Residue swaps in a minibinder against a Demequina DUF5666 domain-containing protein

Target, the DUF5666 domain-containing protein from Demequina: MRALTVTVATAAAAALAACGADGSTPEREPEAVGTATAADHGGGATRIAFEPDAGYDYFEGTTFVLDEQVSVGGTVTSASAIESGDRLEVWTGPCAESFPVQCTVEHVEVLD

Starting minibinder: SYFEELVDFYKKNPIPESFRKFQKIFDETKDVELFFKFRDYIKEQGRNTEVLDAFQKKHIGNQ

All structures and binding changes here are computed rather than measured, so experiments could tell a different story.

1. Phe19Ile + Arg47Asn is strongly disfavored by the calculation against the starting design, which is the first reference. There, binder Phe19 in helix 2 rests against target Asp57 and Tyr58, while binder Arg47, in a loop, forms a salt bridge with target Glu97. The new design has no reliably predicted binding position. It gives up both an aromatic ring and a charge pair, and either loss could be responsible. Neither swap is kept.

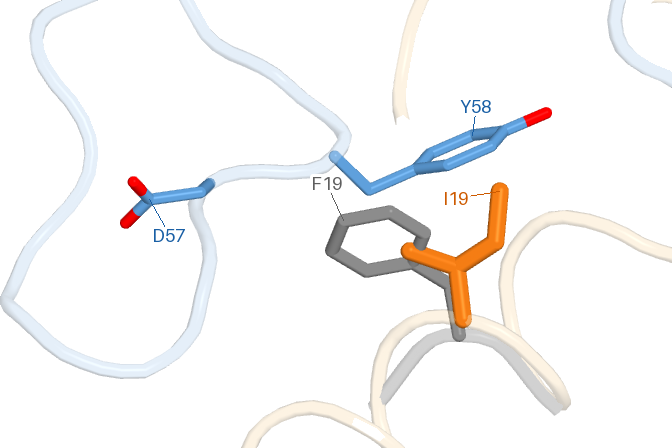
Phe19Ile overlaid on the reference pose, with the old side chain in gray, the new one in orange, and target Asp57 and Tyr58 in blue. These views use one predicted model apiece and draw its polar contacts as dashes; the text follows the consensus of the predictions, so the two can differ.

2. With Asp27Leu, computed binding goes down sharply. Binder Asp27, in helix 2, only grazes target Gly55, yet with leucine there the binder can no longer be placed with confidence. So slight a contact does not explain the drop. Perhaps this position at the edge of the interface needs a polar side chain. The starting design remains the reference.

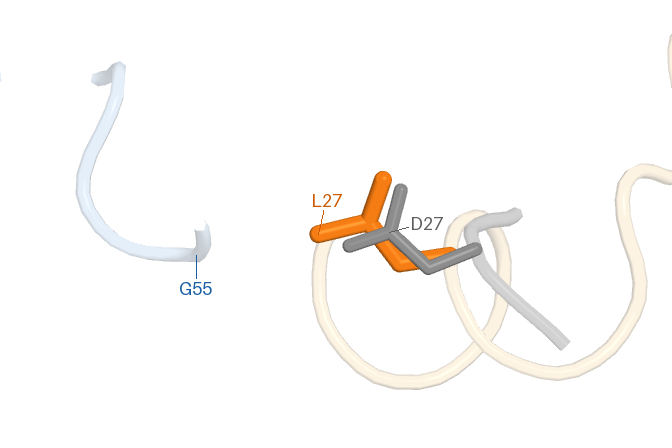
Asp27Leu on the binder, shown with target Gly55.

3. Gln23Tyr also sends computed binding far down and is dropped. Binder Gln23, in helix 2, fits against target Gly55 and Asp57 and hydrogen bonds to both the backbone and the side chain of Asp57. The tyrosine design gives no trustworthy complex. A glutamine amide can donate and accept hydrogen bonds within a small space, and a bulky ring with a single hydroxyl probably cannot reproduce that geometry.

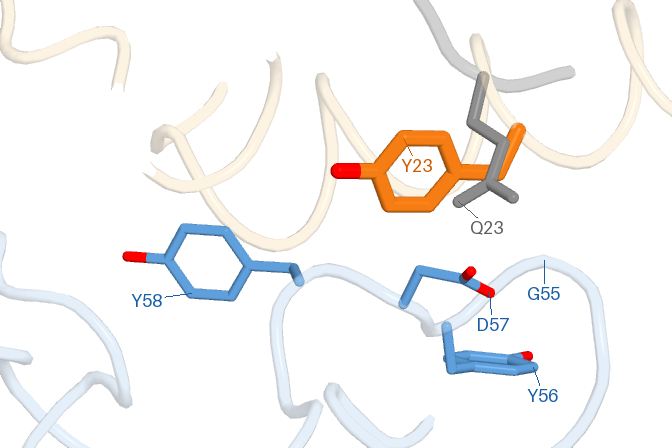
Gln23Tyr beside target Gly55, Tyr56, Asp57 and Tyr58.

4. Phe19Tyr is disfavored by the calculation, though less severely than the earlier swaps. Binder Phe19 lies against both Asp57 and Tyr58 of the target, whereas Tyr19 keeps the Tyr58 contact and loses the one with Asp57. The only chemical difference is a hydroxyl, which may shift the ring or be costly to bury. The reference keeps its phenylalanine.

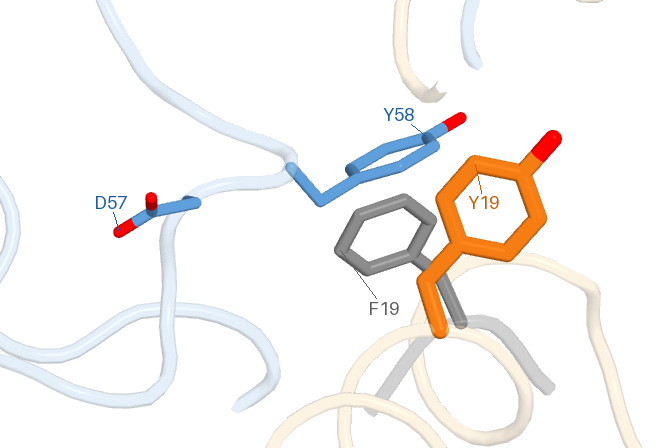
Phe19Tyr with target Asp57 and Tyr58.

5. For Phe19Ala + Asn48Tyr, computed binding falls a long way, and the reference stands. Alanine removes the binder ring that covers target Asp57 and Tyr58. Binder Asn48 sits in a loop, touching target Glu97 and sharing a backbone hydrogen bond with it, and tyrosine may be too large for that spot. The way this design would dock is uncertain, and the effects of the two swaps cannot be separated.

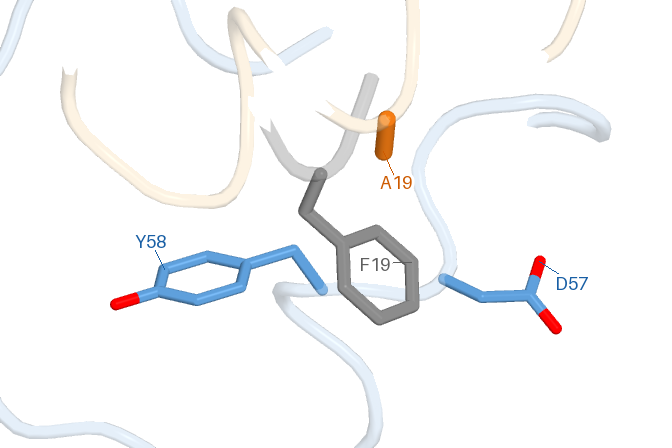
Phe19Ala superimposed on the reference pose, near target Asp57 and Tyr58.

6. The calculation heavily disfavors Pro16Trp + Phe55His. Binder Pro16, in helix 2, nestles against the target aromatics Tyr58 and Phe59, while binder Phe55, in helix 4, just brushes target Asp57. No dependable arrangement emerges after the swaps. Proline's compact ring often sits well on aromatic faces, so tryptophan may overfill the space, but the more polar histidine could also unsettle helix 4. Both are discarded.

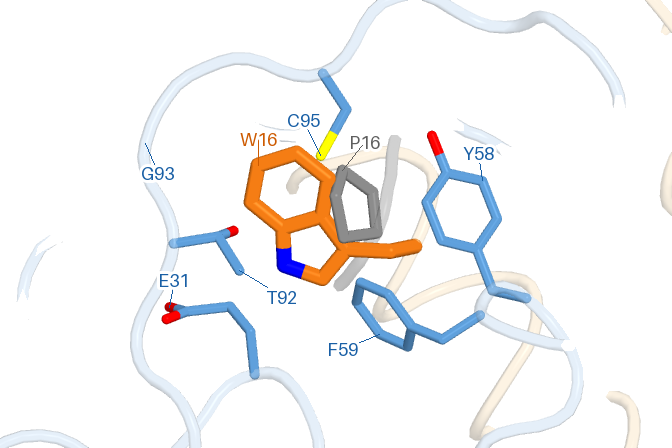
Pro16Trp among target Glu31, Tyr58, Phe59, Thr92, Gly93 and Cys95.

7. Gln23Lys + Glu50Pro brings a large drop in computed binding and is not carried forward. In the reference, binder Gln23 hydrogen bonds to target Asp57, and binder Glu50, in helix 4, hydrogen bonds to the backbone of target Phe99. The new contacts cannot be read with any certainty. Lysine complements the charge of Asp57 but cannot accept a hydrogen bond as an amide does, while proline removes a polar side chain and may distort its helix.

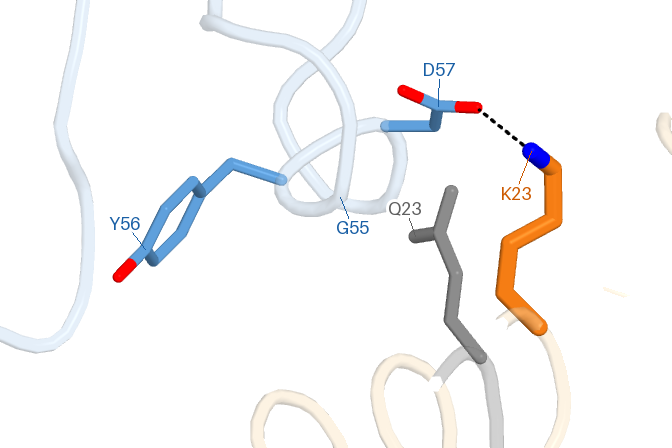
Gln23Lys next to target Gly55, Tyr56 and Asp57.

8. Val51Ile + His59Tyr is disfavored by a wide margin in the calculation, leaving the reference unchanged. Both binder positions lie in helix 4, where Val51 contacts target Tyr58 and His59 hydrogen bonds to target Asp57. The design has no well-defined place on the target. Each swap adds bulk, so crowding along this helix is a plausible cause, though the pair does not show which matters more.

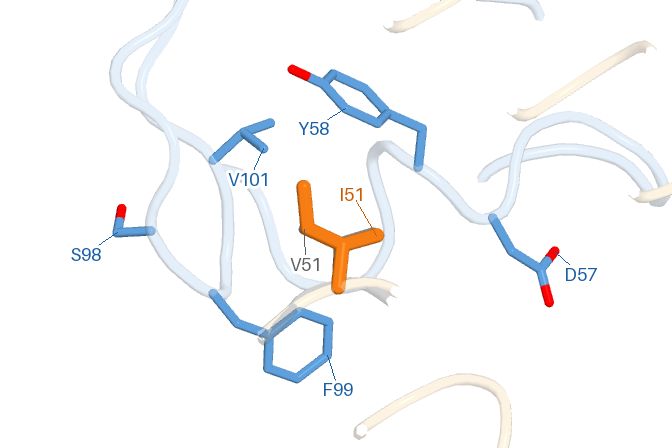
Val51Ile with target Asp57, Tyr58, Ser98, Phe99 and Val101.

9. With Glu17Arg + Asp27Glu, computed binding goes up sharply, and this design becomes the reference. Binder Glu17, in helix 2, sits close to target Glu31, putting two negative charges together. Arginine removes that pairing, although it comes near the positive target Arg28. Binder Glu27 grazes target Gly55 just as aspartate does. Elsewhere, binder Arg20 gains a hydrogen bond to the backbone of target Gly55, and binder His59 now presses against target Asp57. Relief of repulsion on a largely acidic surface is an attractive explanation, but neither swap is tested alone.

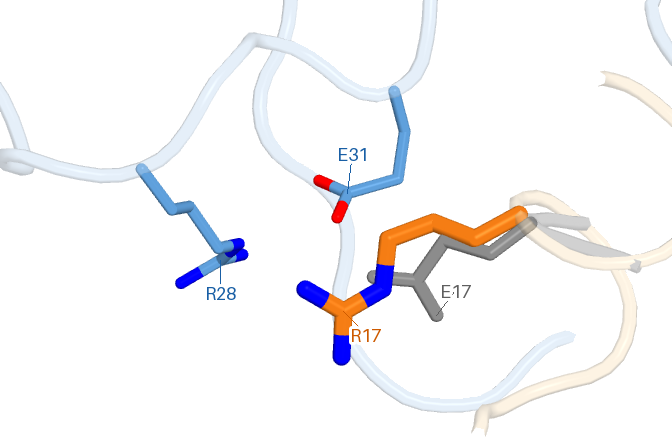
Glu17Arg with target Arg28 and Glu31.

10. His59Tyr, made alone on the new reference, lowers computed binding and is not kept. Like histidine, binder Tyr59 touches target Asp57 and hydrogen bonds to it. The difference appears one helical turn away, where binder Phe55, which leans on Asp57 in this reference, loses that contact. The larger ring may preserve its own interactions at its neighbor's expense, a good reason to look beyond the swapped residue.

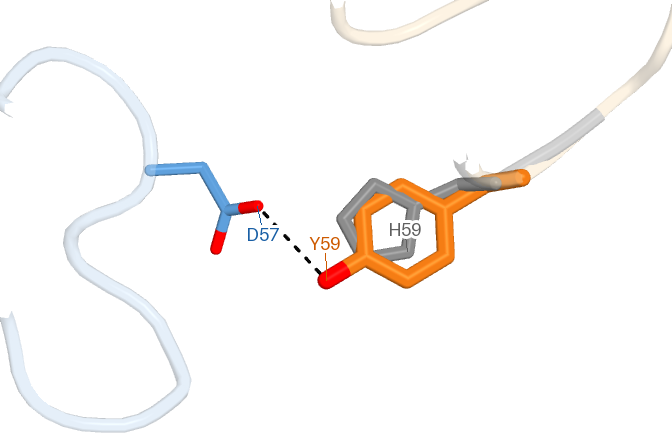
His59Tyr beside target Asp57.

11. Val32Pro is strongly disfavored by the calculation. Binder Val32, in helix 3, has no persistent contact with the target, so the interface does not explain why the predicted complex becomes unreliable. Proline lacks a backbone amide hydrogen and restricts the chain's geometry, so it may disturb the fold that positions the binding helices. Valine stays.

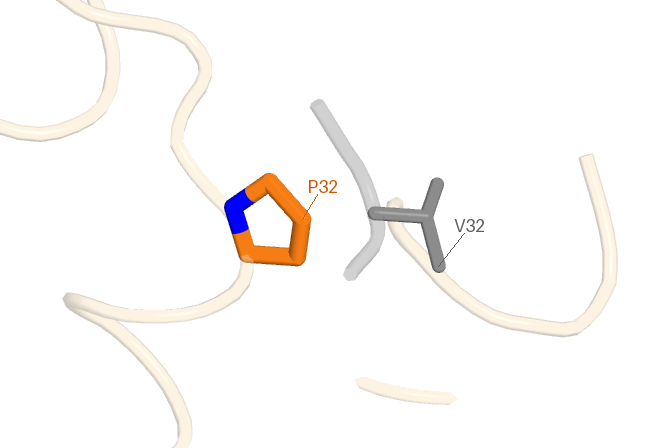
Val32Pro overlaid on the reference pose, with no target residue near enough to draw.

12. Arg20Asp drives computed binding steeply down and is set aside. Binder Arg20, in helix 2, lies along target Gly55 and Tyr56, hydrogen bonding to the Gly55 backbone and to Tyr56. With aspartate, the calculation finds no convincing way to seat the binder. The short carboxylate probably cannot reach the same partners, and it brings negative charge toward a region that already holds target Glu31 and Asp57.

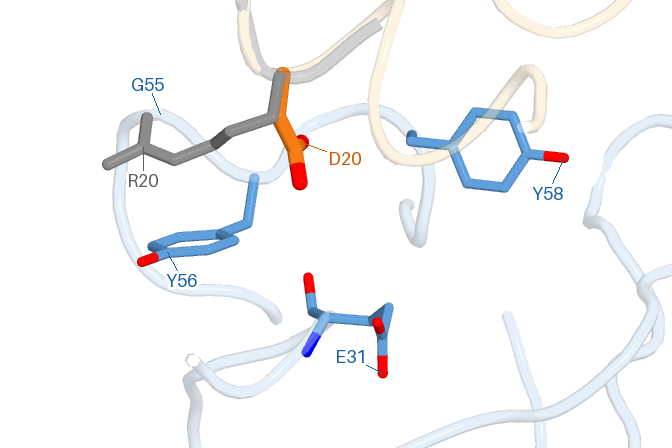
Arg20Asp placed on the reference pose, with target Glu31, Gly55, Tyr56 and Tyr58.

13. For Phe19Asp + Phe55Leu, computed binding is far below that of the reference, which is retained. Both binder phenylalanines contact target Asp57, and Phe19 also meets target Tyr58. The new design's position is unresolved, but in the old arrangement Asp19 would put a carboxylate beside Asp57, and Leu55 would offer a smaller surface than the ring. Repulsion and lost packing could both contribute.

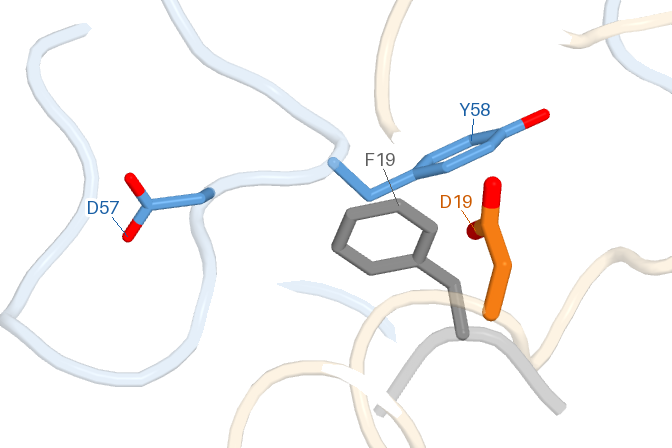
Phe19Asp superimposed on the reference pose, beside target Asp57 and Tyr58.

14. The calculation strongly disfavors Val51Ala, so valine is kept. Binder Val51 meets target Tyr58 from helix 4, while binder Ile15, Pro16 and Phe19 meet it from helix 2. Trimming two methyl groups is enough to leave the docking in doubt. The likely reason is a gap in the nonpolar surface around that tyrosine.

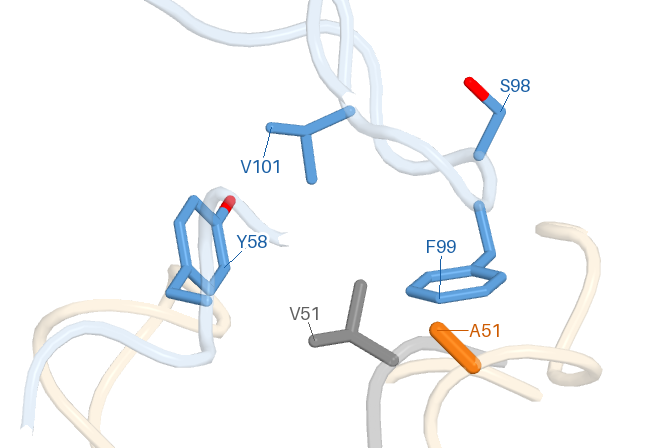
Val51Ala laid over the reference pose, with target Tyr58, Ser98, Phe99 and Val101.

15. Ile15Pro + Phe38Tyr takes computed binding down a great deal, and both swaps are dropped. Binder Ile15, at the start of helix 2, contacts target Tyr58, whereas binder Phe38, in helix 3, makes no lasting target contact. No credible complex is predicted for the pair. Proline could remove packing against Tyr58, and the added hydroxyl at position 38 could disturb the binder's own fold.

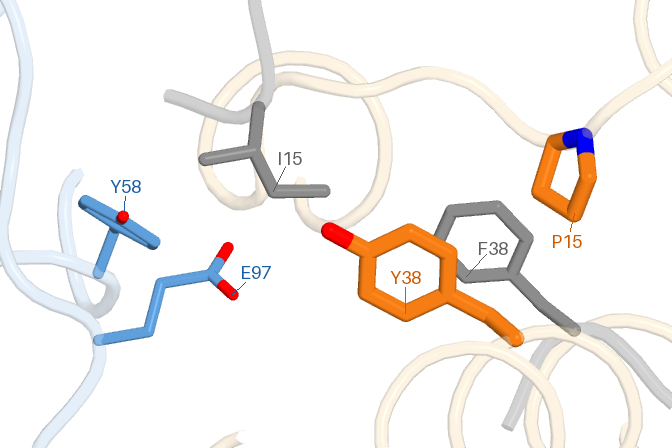
Ile15Pro + Phe38Tyr overlaid on the reference pose, with target Tyr58 and Glu97.

16. Gln23Arg + Asn48Val is heavily disfavored by the calculation, and the reference holds. The swaps replace two binder amides: Gln23, which hydrogen bonds to target Asp57, and Asn48, which hydrogen bonds to the backbone of target Glu97. The resulting placement is too uncertain to interpret. As with lysine in design 7, a positive charge at position 23 does not rescue the design, although both cases include a second swap that could account for the loss.

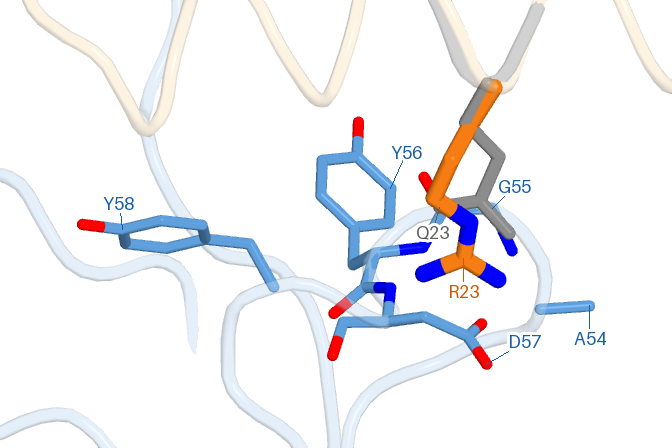
Gln23Arg placed on the reference pose, near target Ala54, Gly55, Tyr56, Asp57 and Tyr58.

17. With Glu27Thr + Val51Ile, computed binding goes far down, and neither swap is adopted. In the reference, binder Glu27 skims target Gly55 and binder Val51 sits against target Tyr58, while the new design has no secure binding position. Both designs containing Ile51 fare badly, as do both that remove the acid at position 27. A tight fit at 51 or a preference for a carboxylate at 27 would each be consistent with this result.

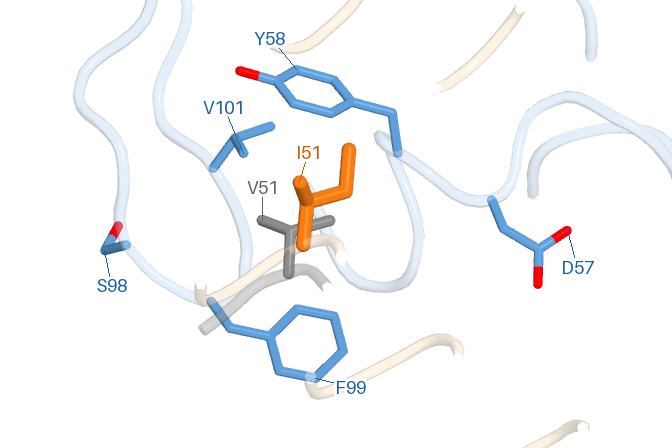
Val51Ile superimposed on the reference pose, with target Asp57, Tyr58, Ser98, Phe99 and Val101.

18. Pro14Ser is favored by the calculation and becomes the reference. Binder position 14 lies in the loop just before helix 2, and neither proline nor serine makes a consistent target contact there, so direct contacts do not explain the gain. Serine often caps the start of a helix and allows more backbone freedom, which might help the following residues settle against the target.

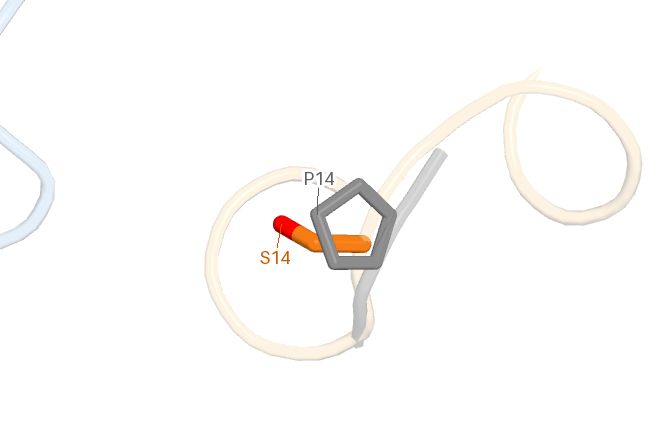
Pro14Ser on the binder, with no target residue close enough to show.

The best design overall is design 18, which carries Pro14Ser + Glu17Arg + Asp27Glu. Its computed binding is far above that of the start, and its interface is predicted with confidence.

Final minibinder: SYFEELVDFYKKNSIPRSFRKFQKIFEETKDVELFFKFRDYIKEQGRNTEVLDAFQKKHIGNQ

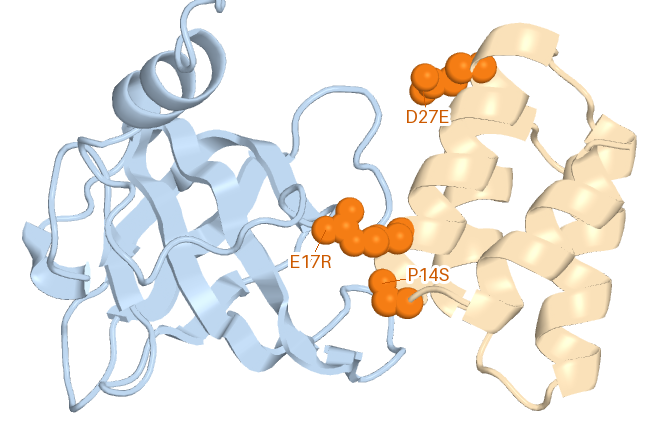
The whole final complex, with the target in pale blue, the binder in pale orange, and the side chains changed by Pro14Ser + Glu17Arg + Asp27Glu as orange spheres.

Against this target, the predictions favor a binder that surrounds target Tyr58 with closely fitted nonpolar side chains: Ile15, Pro16, Phe19 and Val51. Single swaps support phenylalanine over tyrosine at 19 and valine over alanine at 51. The neighboring target stretch, Gly55 to Asp57, calls for hydrogen bonding partners of suitable length and shape, supplied by binder Arg20, Gln23 and His59, each favored over the replacement tested alone. Binder Phe55 adds packing against target Asp57, and binder Lys58 forms salt bridges with target Asp57 and Glu60.

Around that center, the favored design meets other target acids with positive charge. In the final model, binder Arg17 forms a salt bridge with target Glu31 and a hydrogen bond to the backbone of target Glu29, despite lying against target Arg28. Binder Arg47 and Asn48 hold target Glu97, while binder Glu50 and Ala54 engage target Phe99, though none of these positions is tested alone. The predictions also favor serine over proline at binder position 14, and the best designs keep an acid at 27. They argue against an acid at binder position 20, tyrosine at 19, 23 or 59, leucine at 27, trimming Val51, and proline at position 32 in the supporting helix.